Minibinder mutations against holo-[acyl-carrier-protein] synthase

Target, holo-[acyl-carrier-protein] synthase from the Terrabacteria group: MKIGIDITHLEDFTHFDESAVGVVFSPREWTEVDEHPNHLACKAGRFAAKEAVLKVLECGLGEIELVEIEILKAPSGKPCVTLSGRALESFHRHALNQLELSISHHRDYAVAVAVAAP

Starting binder, 71 residues: MKYSFLLKIRKEDRRKIIVKIAENAEEAIKKAMEIEGEKFEDLDIKLLKKEGRKFEYKVDDYSVTVYNVNN

A model of the two together, with the target as the first chain:
């Protein structure tokens, strides 16, 4: 079992715009985070979740791309992660088969936890 | 040719995360620092370390990490 956690400040993202599409967020992800009524909390939370997943994979940026860690909201409202490319290869290389996320925010901070298991 | 850069700009306890399209990392830094109110000609940009696509700079009082995300 592997765990990653990350915390981000919402104000980190005040200058974060559509230039991030294809770099940090997929087009589908961008639609969800940018159209969210609390878009800074959403952007910060999803970014923290991607960082938490990188910690689970023991990888840094540049080794895998953030768009390879796609996070979308299920109908239940739960964040769901889909891995692709090098991120997926790394996940399997660690003998992992399950990956769960939890994201929360309060005032100026967002926190995300990633838990992975065989 | 232009590339996408993800920048993490830090001063003291504060951080900004910015994406810029530029021809190189120093141009991306200059574009990002203009948003922070810094003038182009006043910036002291020093490359401290390079690890693959990750570049670590000192820019005046800022610590700047730059990732080249599409080569």
């Amino acid at each position: 079992m592997k765990i990653g956690i990350d915390i981000t400040h919402l104000e980190d993202f005040t200058h974060f715009d559509e230039s991030a599409v294809g770099v940090v967020f997929s087009p589908r992800e961008w639609t969800e985070v940018d159209e969210h009524p609390n878009h800074l909390a959403c952007k910060a939370g999803r970014f923290a979740a991607k960082e938490a997943v990188l910690k689970v994979l023991e990888c840094g940026l540049g080794e895998i791309e953030l768009v390879e860690i796609e996070i979308l909201k299920a109908p239940s409202g739960k964040p769901c992660v889909t891995l692709s490319g090098r991120a997926l290869e790394s996940f399997h290389r660690h003998a992992l088969n399950q990956l769960e996320l939890s994201i929360s925010h309060h005032r100026d901070y967002a926190v995300a936890v990633a838990v992975a298991a065989p | 040719m232009k590339y996408s850069f993800l920048l993490k700009i830090r001063k003291e306890d504060r951080r900004k995360i910015i994406v810029k399209i530029a021809e190189n990392a120093e141009e991306a830094i200059k574009k990002a620092m203009e948003i922070e109110g810094e003038k182009f000609e006043d910036l002291d940009i020093k490359l401290l370390k390079k690890e693959g696509r990750k570049f670590e700079y000192k820019v005046d009082d800022y610590s700047v990490t730059v990732y080249n995300v599409n080569n």

The target site combines a hydrophobic patch (Phe13, Phe16, Ala20, Val23, Val24, Phe47, Leu61) with His15 and the acidic Asp12, Glu51 and Glu65. The binder meets it mainly through its second strand. All structures and binding outcomes here are computed predictions, not measurements. Each mutant is compared with the parent, the best design up to that point. Mutated residues are the binder's, and the residues they contact are the target's.

In Lys16→Asn/Asn68→Lys, the original Lys16 hydrogen bonds to Thr14 and the Glu11 backbone and rests on Asp12 and His15, while Asn68 has no steady contact. The mutant is predicted to roughly match the parent in affinity. Asn16 only grazes the target and Lys68 stays clear, so the old hydrogen bonds seem dispensable, or offset by small gains at binder Lys8 and Arg53. The parent stays.

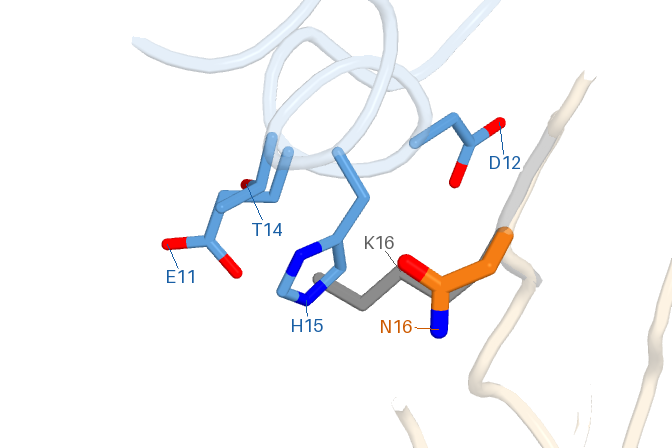
Lys16→Asn near target Glu11, Asp12, Thr14 and His15, with the old side chain gray, the new one orange and target residues blue. The close-ups each come from a single predicted structure, whose polar contacts are dashed; the text follows the consensus of the predictions, so the two can differ.

Ser4→Phe/Arg15→Lys/Lys16→Asn/Ile29→Leu again changes Lys16, along with Arg15, which forms a salt bridge with Asp12. Ser4 brushes Val23, and Ile29 has no lasting contact. Judged against the parent, the set confers greatly diminished predicted binding. No reliable pose emerges, so contacts cannot explain the loss.

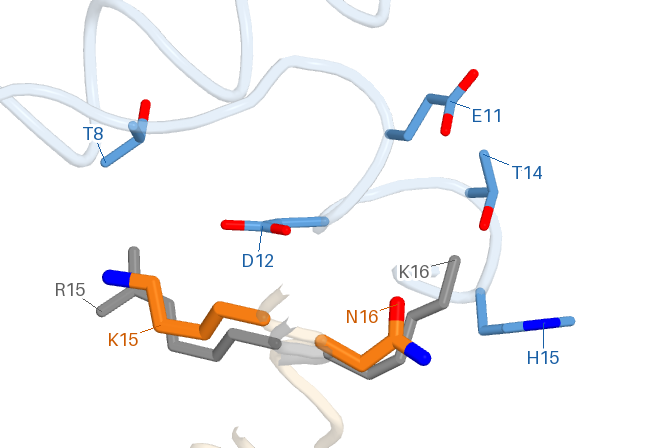
Lys16→Asn and Arg15→Lys near target Glu11, Asp12, Thr14 and His15.

Val19→Ser/Val69→Lys replaces two valines that lie against Val23, with Val19 also covering target Ser19 and Ala20. With these mutations, modelled binding appears diminished. The new serine hydrogen bonds to target Ser19 and Ala20, and Lys69 to the Gly22 backbone, but both leave Val23. Polar bonds probably repay the lost hydrophobic contact poorly.

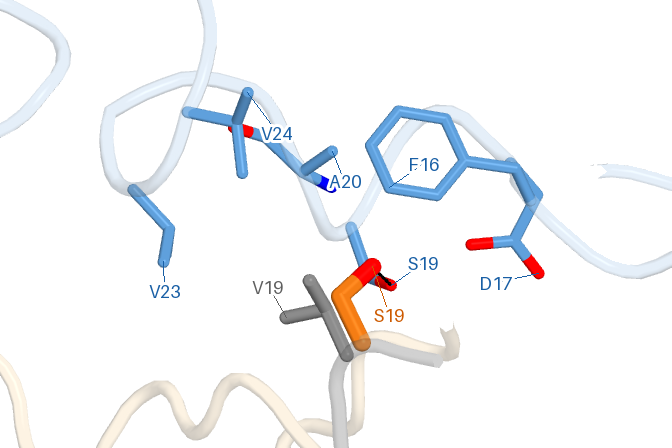
Val19→Ser near target Ser19, Ala20 and Val23.

Arg15→Asn/Lys16→Arg/Val19→Ser/Val69→Asn changes the same valines and the two residues that contact Asp12. In silico, affinity declines sharply relative to the parent. The binder finds no dependable placement. Removing a salt-bridging charge and two hydrophobic contacts together may be too much.

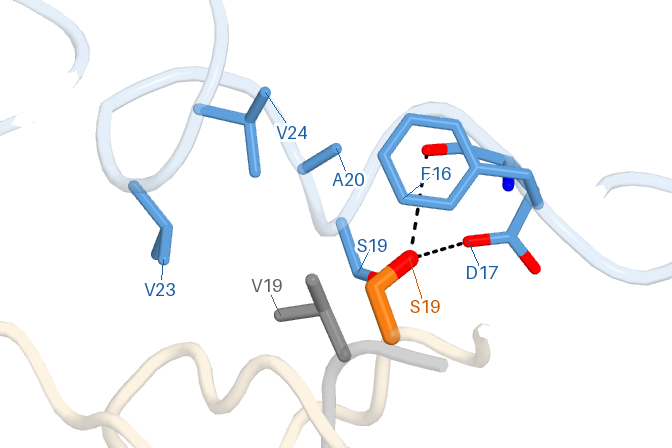
Val19→Ser near target Phe16, Ser19, Ala20 and Val23.

In Leu6→Val/Lys16→Ala/Ile17→Gln/Arg53→Leu, the old Ile17 pairs backbone to backbone with Asp12 and sets its side chain against Phe13, Phe16 and Phe47. Leu6 touches Val24, Lys16 holds its hydrogen bonds, and Arg53 forms a salt bridge with Glu65. The mutant is expected to show a large loss in affinity. The binder shifts, putting Gln17 by Glu51 and Leu66. A polar amide plausibly suits the aromatic cluster badly, though the other mutations may contribute.

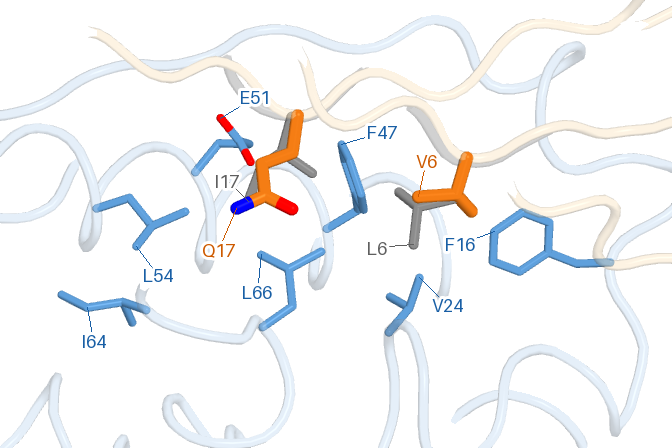
Ile17→Gln and Leu6→Val near target Phe16, Val24, Glu51 and Leu66, with the old binder laid onto the new pose.

Leu6→Gln/Val19→Leu/Glu36→Ala/Asn70→Leu alters the hydrophobic contacts of Leu6 and Val19, plus Glu36 and Asn70, which skim His15 and Val23 respectively. The combination confers far weaker computed binding, with no settled pose. Polarity at position 6 or bulk at 19 could be responsible.

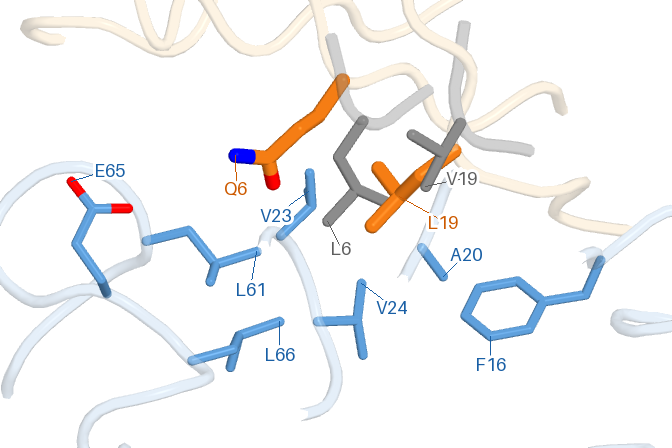
Val19→Leu and Leu6→Gln near target Ala20, Val23 and Val24, with the mutant laid onto the parent's pose.

Leu6→Phe/Ile18→His puts rings in place of the side chains on Val24 and His15. Binding appears diminished in the prediction. In an altered pose, Phe6 reaches Val23, Val24, Phe47 and Leu66, while His18 leaves target His15 and barely meets Phe47. The wider contact at position 6 apparently does not make up for the rearrangement.

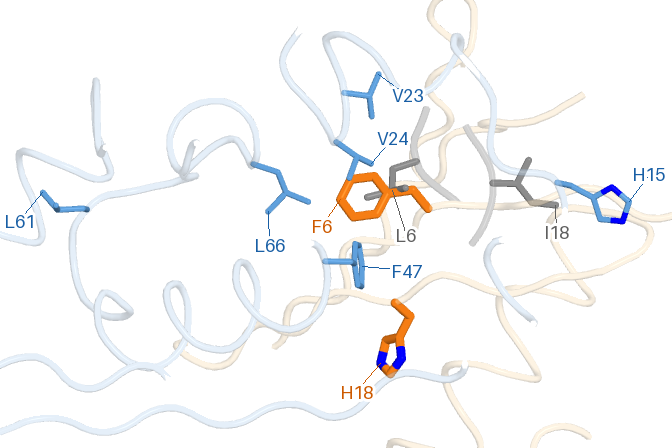
Leu6→Phe and Ile18→His near target His15, Val23, Val24, Phe47 and Leu66.

Ser4→Asn/Glu36→Ile changes two residues that only brush the target, at Val23 and His15 respectively. In silico, affinity improves over the parent. Asn4 now rests against Val23, Ile36 still only grazes His15, and binder Lys16 loses its packing on Asp12. Fuller cover of Val23 may help, as may removing an acid near an acidic surface. This mutant becomes the parent.

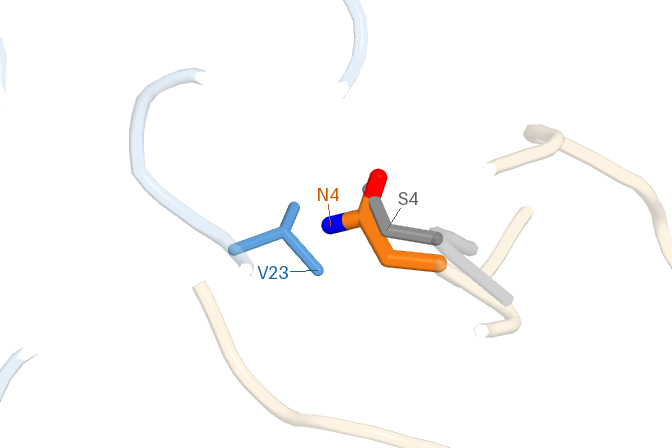
Ser4→Asn beside target Val23.

Leu6→Tyr/Ile17→Lys/Val19→Leu/Ile36→Thr changes Ile17 in the phenylalanine cluster, Val19 on Ala20 and Val23, Leu6, now on Leu61, and Ile36 near His15. The binder is predicted to lose much of the parent's affinity, and no credible pose results. Burying a lysine charge among aromatic rings is one likely cost.

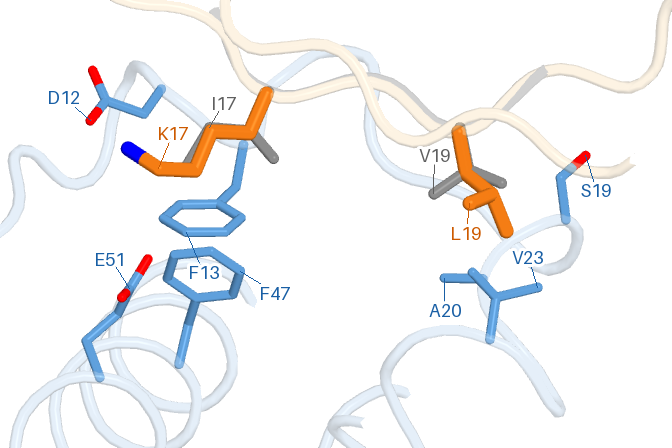
Ile17→Lys and Val19→Leu near target Phe13, Ala20, Val23 and Phe47, with the mutant laid onto the parent's pose.

Lys8→Arg/Ile21→Ser/Ile45→Leu/Arg53→Gly involves two salt bridges, Lys8 to Glu51 and Arg53 to Glu65, and two isoleucines without steady contacts. Against the parent, it confers diminished predicted binding. Arg8 keeps its bridge and adds Phe47, whereas Gly53 touches nothing. The missing bridge may explain the loss, although Ser21 or Leu45 could also disturb the fold.

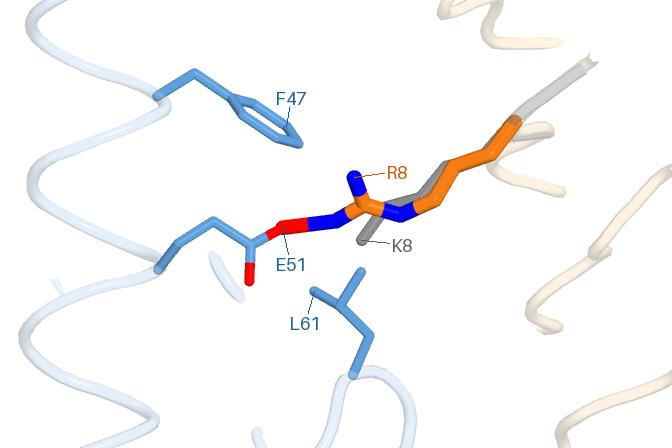
Lys8→Arg near target Phe47, Glu51 and Leu61.

Lys8→Leu/Lys16→Met/Ile17→Arg/Ile18→Val replaces the partner of Glu51 and three consecutive residues lying along target Glu11 to Phe16. Modelled binding appears greatly diminished. The pose changes, and Arg17 forms salt bridges with Glu51 and Glu58 while the other three make little or no contact. The new charge pairs seem a poor substitute for the backbone pairing and aromatic contacts of Ile17.

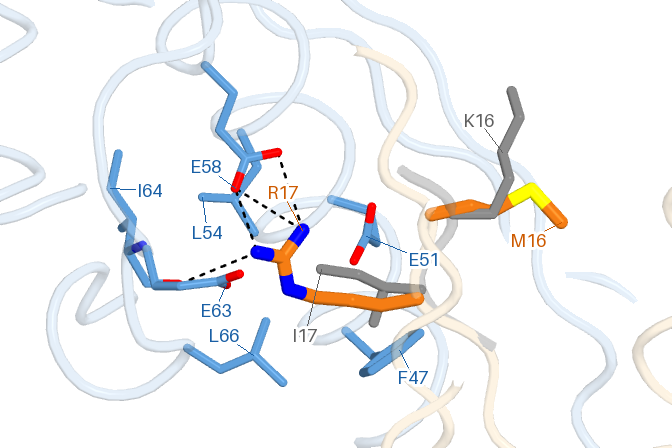
Ile17→Arg and Lys16→Met with target Phe47, Glu51, Leu54 and Glu58, and the old binder laid onto the new pose.

Ile35→Val/Asn70→Pro changes a helix residue on His15 and a loop residue that now grazes Glu65. The computed affinity improves over the parent. Val35 keeps His15, Pro70 settles against Glu65, and binder Leu6 regains Val24. Proline may steady the tail of the chain, but its effect is not isolated. Both mutations carry forward.

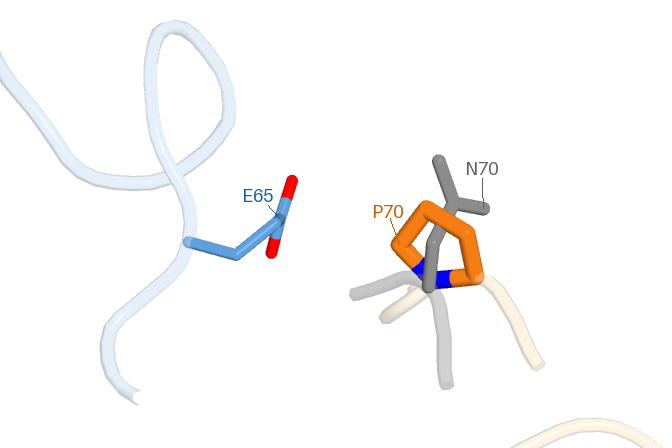
Asn70→Pro beside target Glu65.

Arg15→Lys/Lys16→Asn/Ile21→Lys/Lys54→Ile changes the salt bridge to Asp12, the hydrogen bonds to Glu11 and Thr14, and two residues with no steady contact. The binder is expected to gain affinity over the parent. Lys15 preserves the bridge, Asn16 and Ile54 touch only lightly, and Lys21 stays clear. Binder Leu6 loses Val24, but binder Tyr67 gains hydrogen bonds to Glu65 and the Gly62 backbone, which may account for the improvement. Since Lys15 and Asn16 are tolerated here, their earlier loss more likely came from Phe4 or Leu29. All four mutations enter the parent.

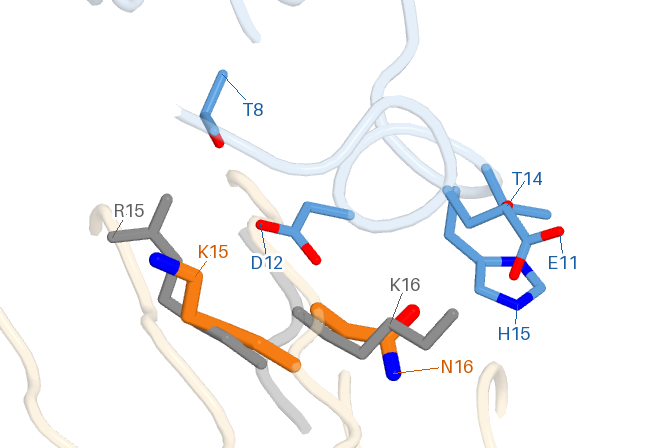
Lys16→Asn and Arg15→Lys beside target Glu11, Asp12, Thr14 and His15.

Ile17→Val/Ile36→Glu shortens the side chain in the phenylalanine cluster and swaps out Ile36, which by now lies against His15. The pair confers weaker predicted binding than the parent. Val17 retains the backbone bond and all three phenylalanines but no longer packs against Asp12, and Glu36 leaves His15. Either lost contact could matter.

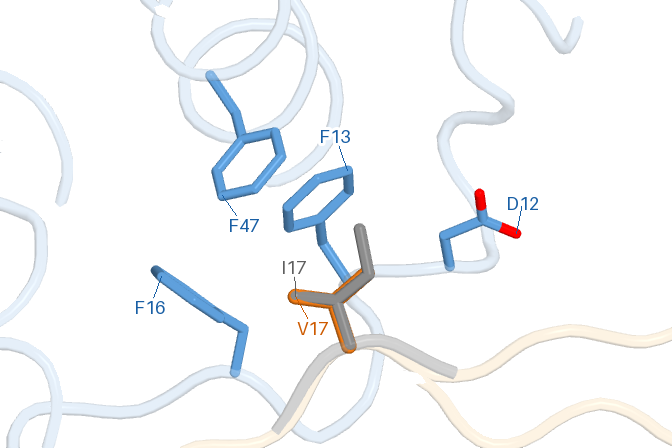
Ile17→Val among target Asp12, Phe13, Phe16 and Phe47.

Asn4→Glu/Ile18→Leu changes residues resting on Val23 and His15 respectively. In the prediction, binding appears severely diminished, with no trustworthy pose. A charge beside Val23 may be unfavorable, or leucine may fit the strand less well than isoleucine.

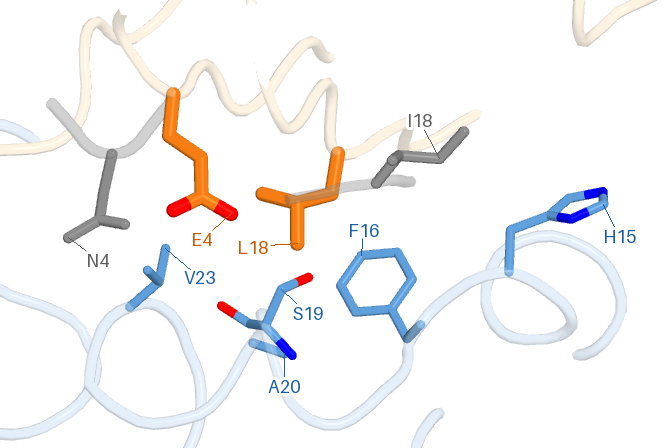
Ile18→Leu and Asn4→Glu near target His15, Phe16 and Val23.

Lys39→Asn/Asn71→Gln changes two loop residues without lasting target contacts. In silico, affinity is about on par with the parent. Neither replacement engages the target, which probably explains why, and the parent stays.

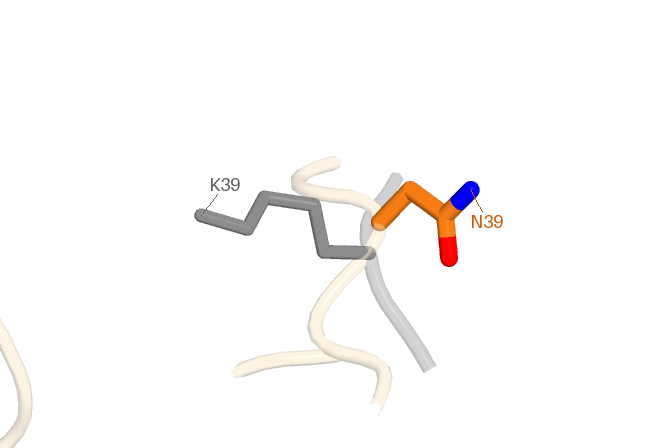
Lys39→Asn, with no target residue close enough to draw.

The best design carries Ser4→Asn/Arg15→Lys/Lys16→Asn/Ile21→Lys/Ile35→Val/Glu36→Ile/Lys54→Ile/Asn70→Pro. Its interface is modelled with confidence, and its predicted binding is far better than that of the starting binder.

Final binder: MKYNFLLKIRKEDRKNIIVKKAENAEEAIKKAMEVIGEKFEDLDIKLLKKEGRIFEYKVDDYSVTVYNVPN

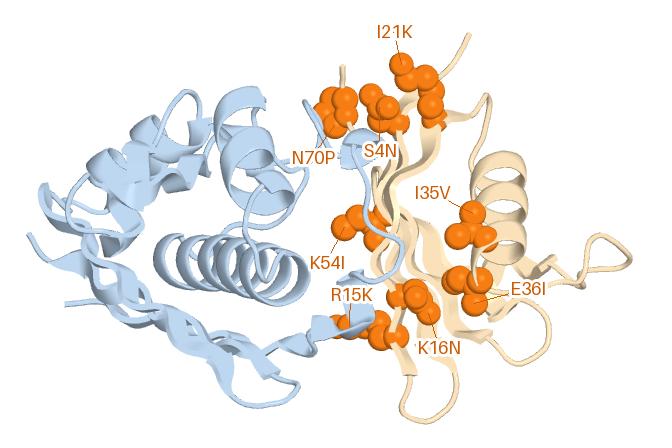
The final complex, with the target pale blue, the binder pale orange and side chains that differ from the start as orange spheres.

The predictions favor a binder strand paired with the backbone of target Asp12, with Ile17 filling the cluster of target Phe13, Phe16 and Phe47. Binder Ile18, Val35 and Ile36 cover target His15, while binder Val19, Val69 and Asn4 cover target Val23. Around these, the predictions favor positive side chains at binder positions 8 and 15 for target Glu51 and Asp12, and binder Tyr67 and Pro70 against target Glu65. Binder position 16 tolerates losing its hydrogen bonds.

The changes to avoid are polar or charged side chains at binder positions 17, 19 and 69, and acids at 4 and 36. Every mutant that replaces Leu6, Ile17, Ile18 or Val19 is predicted to bind worse, even with a similar side chain, although each also carries other mutations.